# Recognition of an archaeal ArsR-type domain by a minibinder

The target, an archaeal HTH arsR-type domain-containing protein: MPLEKLFTGSATAKIIDVLWENQKTDLTLTEIANKAGIHYTSLMKALPLLERLGMVTMTRQVGNARLYKINKGDAMVKRLIKLLDELNARLAERKPVKKVIPVPKKISSSIPKSPRPGLEIRRNLDTAVSRISESDQS

The starting design, a minibinder of 69 residues: SSSDDEDLDELDRILREDGIDESHAEPIFFAFMDLKAELGVTPREFRRSPRYRELAEAHRRAAAARAAA

In silico complex, binder last:
């Protein structure tokens, strides 16, 4: 439901998302309302503008039911579909880059810290190489 | 909201009063909007029309057929 993520709670956004997700088939208005999770009157209130703008079209009538589809032949709708494809892809990435907040630290750098006293012993290293820190091989 | 929105809300209330499930009810809503545009009917006037009775009956038959399938 990518468009509804931008326009939270919008019946129109939910309707567009449903028709975008179901581009391969037409749907009855009951099917649209159920998939969008909206009340039928909300769908009926939003539908006239979508039809007037050419975003949704009635494709056929079966008995008493009219079936609708997103109007892929319209240039604005083609751009909208590309936008929704991209928005959906971005929403599927891990959402927050979670604060990559660096954690610092070290103990006192300052400088001297003279490493580890007591170790007069191996010295070796030094220090600098604190890459040592690594001193793990990895 | 527009007067069409208020009329749609009233028609929804009428369907609930008449025990008509709104699933697959779009023919009833479209017939109302057509008669409102042509004749200026209110939802309550539409409810009393022969067209409403025909559509309500068709809706009940279709709902029974879906439940049997």

The site on the target comprised Leu29, Thr30, Asn34, Tyr40, Thr41, Met44, Lys45, Leu47 and Glu51 in helices, Arg66 and Tyr68 in strands, and Thr28, His39 and Asn64 in loops. All structures and binding effects below are a prediction model's plausible estimates, and none was measured.

Each variant was made from the best design so far, the current lead, and compared with it. The first lead was the starting design, which could not be placed on the target with confidence.

## F29M

F29M exchanged an aromatic ring in the binder's second helix for a flexible thioether. With no settled complex, Phe29 had no known partners. The variant's predicted affinity was similar to that of the starting design. Its placement remained just as uncertain, and the mutation was set aside.

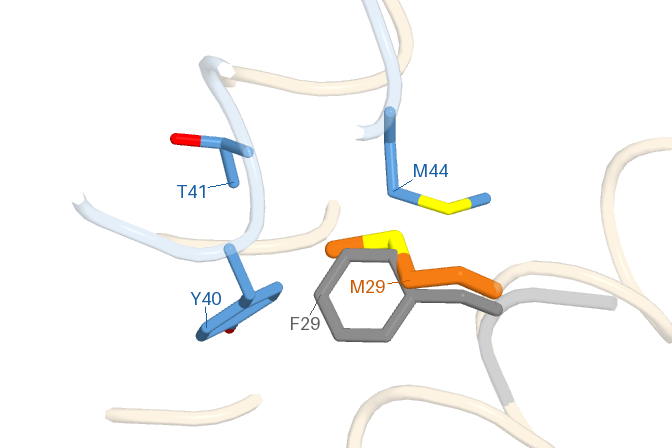
F29M near target Tyr40, Thr41 and Met44, with the old binder laid onto the new pose, the old side chain gray, the new one orange and target residues blue. In every panel, a dashed line is a polar contact in that particular model; some don't hold up in repeat predictions, and the text doesn't count them.

## E26L

E26L made an acidic position in the second helix hydrophobic; the partners of Glu26 were likewise unknown. Introduced into the starting design, it produced a loss in predicted binding. There was still no reliable complex from which to read a cause, and Glu26 stayed.

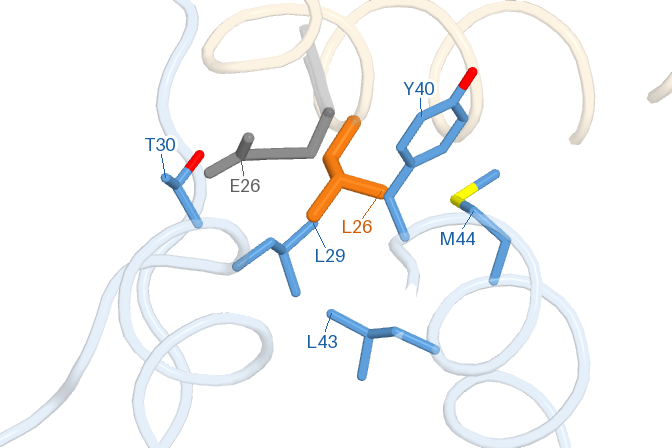
E26L beside target Leu29, Thr30 and Tyr40, with the old binder laid onto the new pose.

## L8I

In the first helix, L8I moved a side-chain branch closer to the backbone at a position with no assigned contacts. The model counted this a gain for binding. A defined complex emerged, with Ile8 packed against target Thr41, Met44 and Lys45. Isoleucine's stiffer, beta-branched shape may have fitted this helical face more closely. The variant became the current lead.

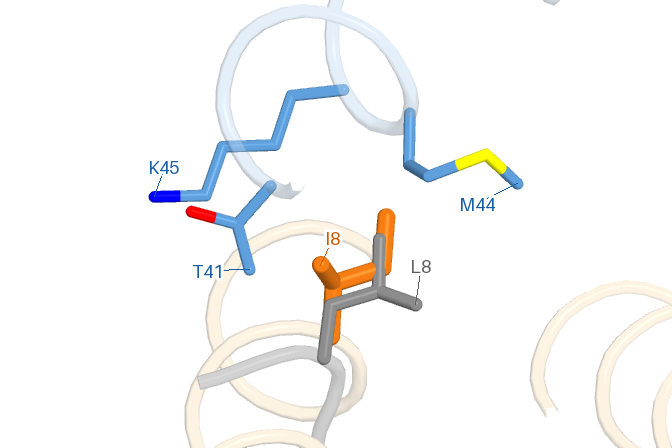
L8I with target Thr41, Met44 and Lys45.

## M33R

Met33, in the binder's second helix, only grazed target Met44. Variant M33R had higher predicted affinity than the current lead. Arg33 formed a salt bridge with target Glu51, although it also lay near the like charge of target Arg66, and binder Asp34 lost its salt bridge to that arginine. The new ion pair apparently outweighed these costs, and M33R was carried forward.

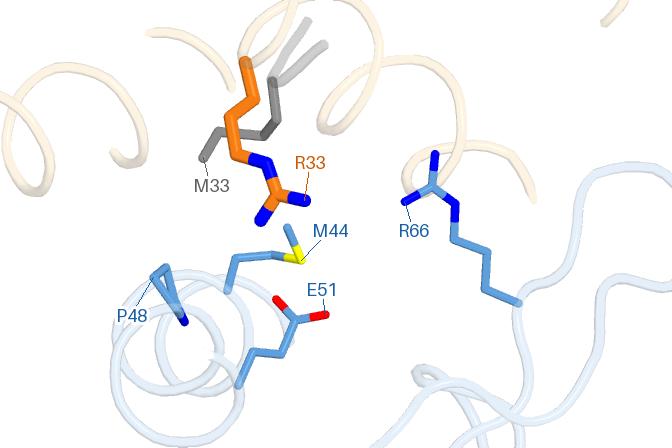
M33R among target Met44, Glu51 and Arg66.

## D9G

D9G removed the side chain of Asp9, which formed a salt bridge from the first helix to target Lys45. In the current lead, it produced a large loss in computed binding. The binder no longer had a dependable placement. Glycine both deleted the charge and probably loosened the helix bearing Ile8, and either effect could have contributed. Asp9 was retained.

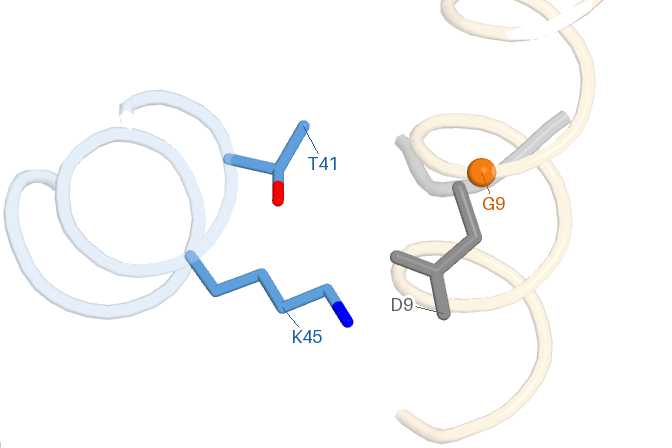
D9G opposite target Thr41 and Lys45.

## F30L

Phe30, in the binder's second helix, rested against target Leu29, Met44 and Arg66. Reducing it to leucine was a predicted gain for binding. Leu30 kept Leu29 and Arg66 but gave up Met44. Meanwhile, binder Glu26 traded a hydrogen bond to the backbone of target Arg66 for bonds to the side chain and backbone of target Thr30, and packed against target Tyr40. The smaller residue seems to have let the helix settle differently, to its neighbor's benefit. F30L joined the lead.

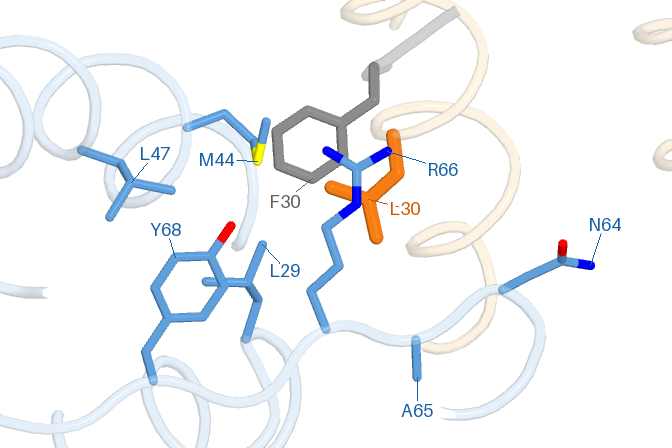
F30L with target Leu29, Met44 and Arg66.

## E22P

Glu22, in the loop before the binder's second helix, made only glancing contact with target His39. Variant E22P had much lower predicted affinity than the current lead. Pro22 merely brushed target Tyr40, and so small a change in contacts did not explain the loss. Proline restricts backbone geometry and lacks an amide hydrogen, so it may have distorted the loop. It was not adopted.

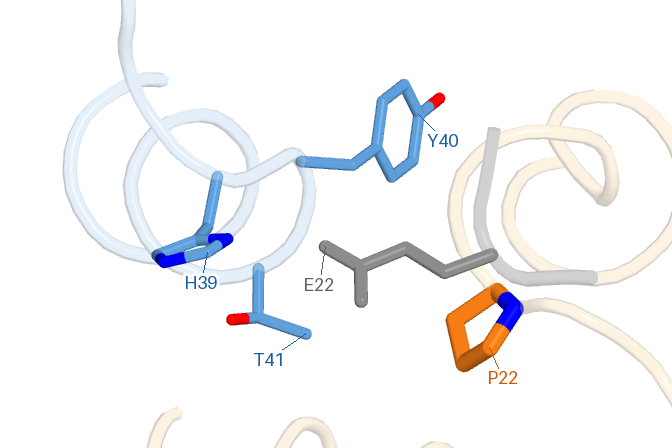
E22P near target His39 and Tyr40.

## F29M with Ile8, Leu30 and Arg33 present

F29M was tried again, now that binder Phe29 packed against target Tyr40, Thr41 and Met44. Introduced into this lead, it produced a gain in predicted binding. Met29 held on to Tyr40 and Met44 but released Thr41. Binder Asp12 gained a hydrogen bond to Tyr40, and binder Glu22 packed against target His39 and Tyr40, while Glu26 lost its packing on the tyrosine.

The pliable methionine probably left room for these neighbors to rearrange. Its earlier neutrality suggests that the benefit needed an established interface. This time the mutation was kept.

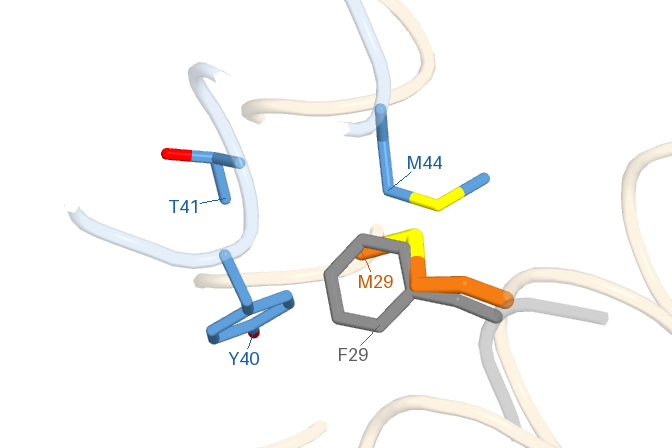
F29M against target Tyr40, Thr41 and Met44.

## D12S/A31R/R33K

Binder Asp12 hydrogen-bonded to target Tyr40 and packed against it and Thr41. Ala31 had no steady partner, and Arg33 paired with target Glu51. Together, D12S/A31R/R33K amounted to a large loss for binding in the model. No trustworthy complex remained. Serine may have been too short to do the work of Asp12, but the simultaneous mutations obscured the cause, and the lead stood.

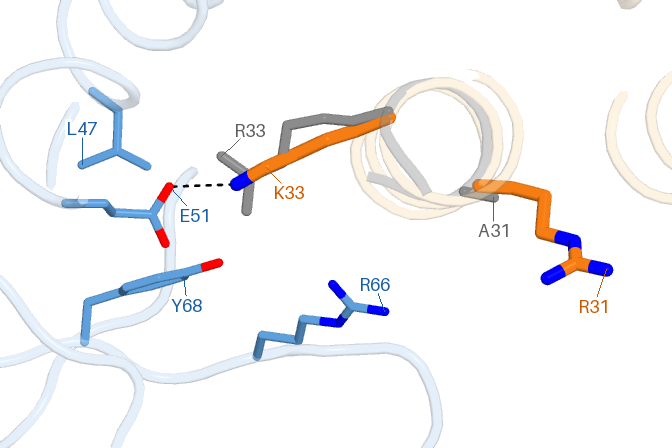
R33K and A31R, two of the three mutations, with target Glu51, Arg66 and Tyr68.

## R33K

R33K alone kept the positive charge with which binder Arg33 engaged target Glu51, close to target Arg66. The variant's predicted affinity was lower than that of the current lead. Lys33 still bridged to Glu51 and even avoided the close approach to Arg66, so the contacts offered no clear explanation. Arginine's longer reach and broad guanidinium group may have paired better with the carboxylate. Arg33 stayed, though this milder loss implied that R33K was not the whole problem in the preceding variant.

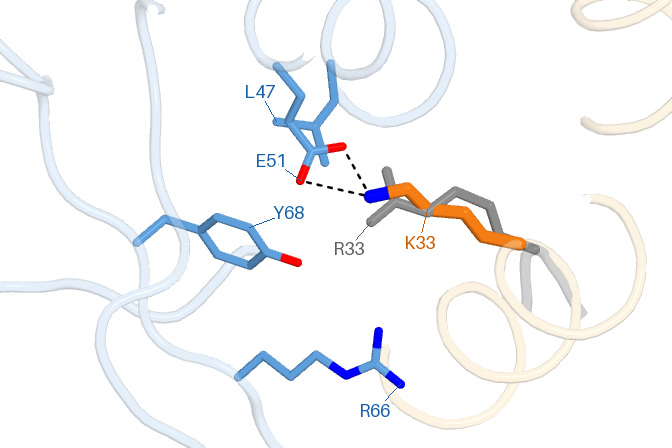
R33K with target Leu47, Glu51 and Arg66.

## I8L

I8L restored the original residue where binder Ile8 packed against target Thr41, Met44 and Lys45. In the current lead, it produced a large loss in predicted binding. Leu8 reached Met44 and Lys45 but not Thr41. Binder Asp12 lost its hydrogen bond to target Tyr40, and binder Ala25 its packing on that ring. Glu26 regained contacts with Tyr40 and the target's Arg66 backbone, evidently without making up the difference.

Both directions of the swap thus favored isoleucine, which was retained. Its shape appeared to position the binder around Tyr40 as well as to fit locally.

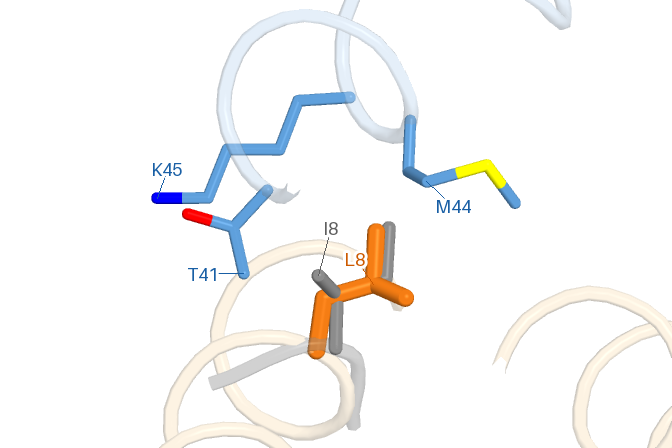
I8L with target Thr41, Met44 and Lys45.

## S23N

Ser23, in the binder's loop, lightly touched target Thr30. By the model's estimate, S23N made little difference to binding. Asn23 skimmed target Thr30 and Asn34 without engaging either firmly, as might be expected at the rim of an interface. The lead was unchanged.

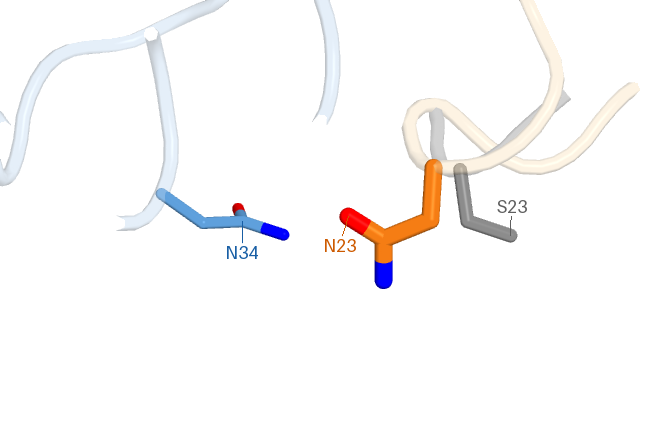
S23N near target Asn34.

## D9Y

D9Y put a large neutral aromatic in place of binder Asp9, the salt-bridge partner of target Lys45. The variant had lower computed affinity than the current lead. Tyr9 hydrogen-bonded to Lys45 and packed against it, which may explain why this loss was milder than that of glycine in an earlier lead. Both results pointed to a preference for negative charge here, and Asp9 remained.

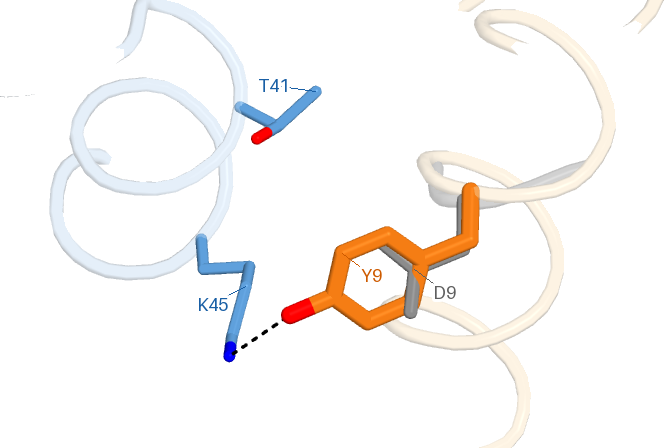
D9Y opposite target Thr41 and Lys45.

## D12E/E26R/A31G

This variant lengthened binder Asp12, which contacted target Tyr40 and Thr41, and replaced Ala31, which had no consistent partner. It also reversed the charge of Glu26, which packed on target Leu29 and hydrogen-bonded to the backbones of Leu29 and Thr30 and the Thr30 side chain. Introduced together, the mutations produced a large loss in predicted binding.

The complex became uncertain. Arginine cannot accept hydrogen bonds as a carboxylate does, glutamate may have overshot Tyr40, and glycine weakens helices. No single cause could be isolated, and none of the three was kept.

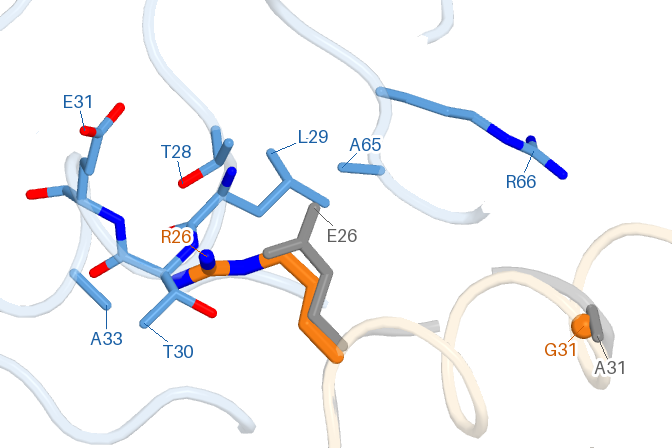
E26R and A31G near target Leu29, Thr30 and Arg66, with the variant laid onto the earlier design's pose.

## L15G/M29V/R33A

Binder Leu15, in the first helix, grazed target Tyr40; Met29 packed against Tyr40 and Met44; and Arg33 paired with target Glu51. Shortening all three was a large predicted loss for binding. The model could no longer place the binder reliably. Lost packing, a missing salt bridge and a glycine within a helix were all plausible contributors, and the variant was dropped.

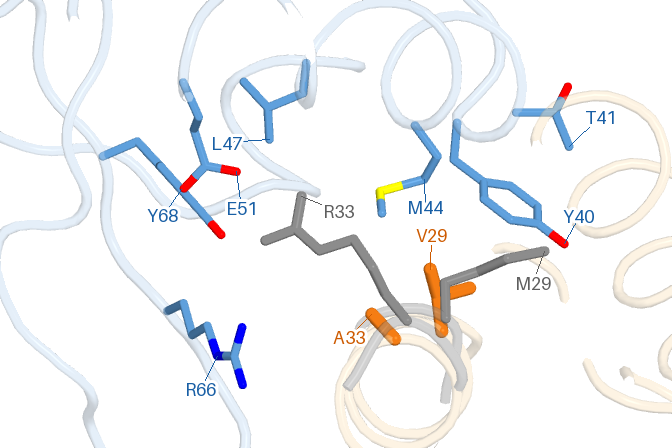
M29V and R33A with target Tyr40, Met44 and Glu51.

## I8L/E22P/E26P

Here binder Ile8 lay against target Thr41, Met44 and Lys45, Glu22 hydrogen-bonded to target His39 and packed on it and Tyr40, and Glu26 held target Leu29 and Thr30. Variant I8L/E22P/E26P had much lower predicted affinity than the current lead.

The binder shifted. Leu8 kept only Lys45, and neither proline found a steady partner. Binder Asp12 left target Thr41, and binder Arg51 lost its hydrogen bond to target Asn64. Since I8L and E22P had each been costly alone, the share due to E26P was unknown. The lead stood.

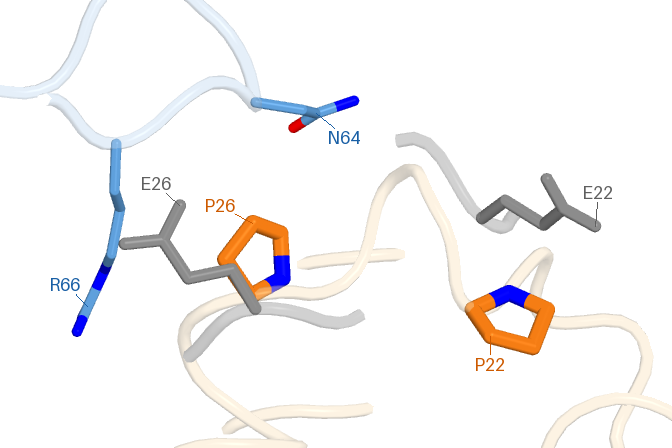
E26P and E22P with target Asn64 and Arg66, the old binder laid onto the new pose.

## E22Q/S23N/E26D

These mutations neutralized binder Glu22 beside target His39 and Tyr40, enlarged Ser23 at the edge of target Thr30, and shortened Glu26, which bonded to target Leu29 and Thr30. In the current lead, they produced a gain in predicted binding.

Gln22 kept the hydrogen bond to His39 and the packing on Tyr40, while Asn23 brushed target Thr30 and Asn34. Asp26 retained the bond to the Thr30 side chain but gave up the backbone bonds and Leu29. These sparser contacts did not account for the gain. S23N had been neutral alone, which hinted at the other two mutations or the combination; aspartate, for example, has less flexibility to lose on binding. All three were carried forward.

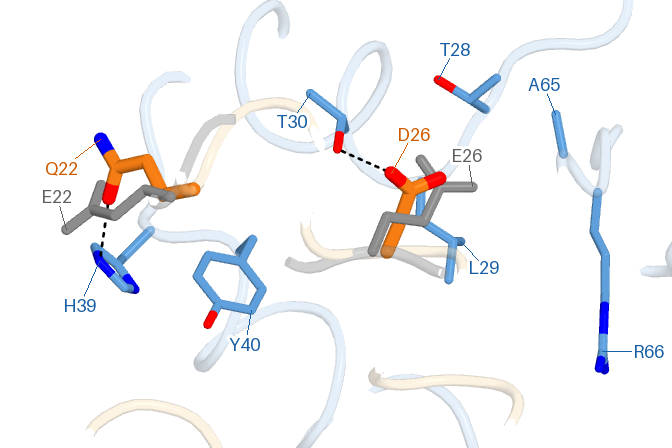
E26D and E22Q with target Leu29, Thr30, His39 and Tyr40.

## A25E

Ala25, in the binder's second helix, set its methyl group against target Tyr40. In the model, A25E was a large loss for binding. The variant had no well-defined position on the target. The snug space against the ring probably could not take a longer, charged side chain, and Ala25 was retained.

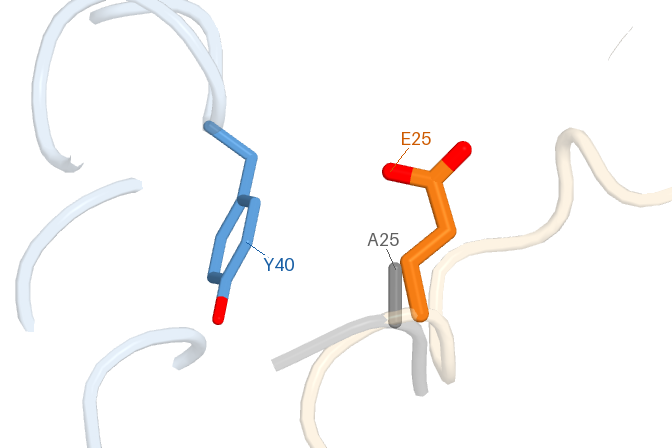
A25E beside target Tyr40.

## What the target wants from a binder

The best design combined L8I/E22Q/S23N/E26D/F29M/F30L/M33R. Its predicted binding was far better than that of the starting design, and its interface was modelled with confidence.

Its sequence: SSSDDEDIDELDRILREDGIDQNHADPIMLAFRDLKAELGVTPREFRRSPRYRELAEAHRRAAAARAAA

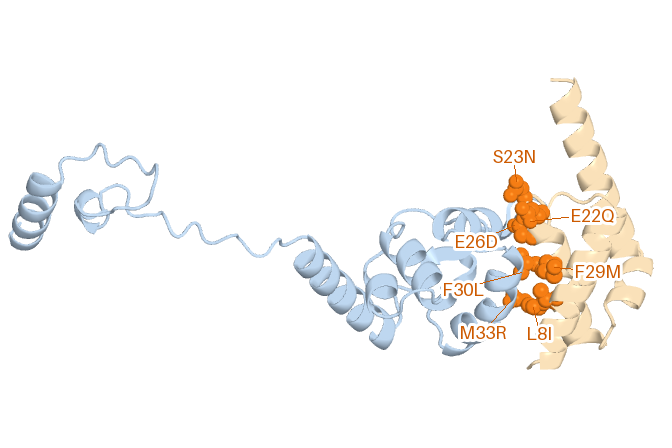
The final complex, with the target pale blue, the binder pale orange and side chains that differ from the start shown as orange spheres.

The predictions favored a closely fitted core on target Tyr40, Thr41 and Met44. In the binder, this meant beta-branched isoleucine at position 8, small alanine at 25 and flexible methionine at 29, with Asp12 hydrogen-bonding to the tyrosine. Beside them, leucine at 30 suited target Leu29 and Arg66 better than phenylalanine did.

Around that core, the model preferred complementary polar groups: aspartate at binder position 9 for target Lys45, and arginine at 33 for target Glu51. Gln22 and Asp26, favored as part of a set, hydrogen-bonded to target His39 and Thr30 respectively, while position 23 accepted serine or asparagine. Other binder contacts were never tested by mutation: Asp5 with target Lys45, Arg16 with target His39, Asp34 again paired with target Arg66, and Pro27, Arg51 and Leu55 around target Asn64.

The predictions argued against leucine at binder position 8, glycine or tyrosine at 9, proline at 22, glutamate at 25 and lysine at 33, and less firmly against leucine at 26. Even swaps that preserved hydrophobicity or charge could be costly when they altered the shape of the side chain.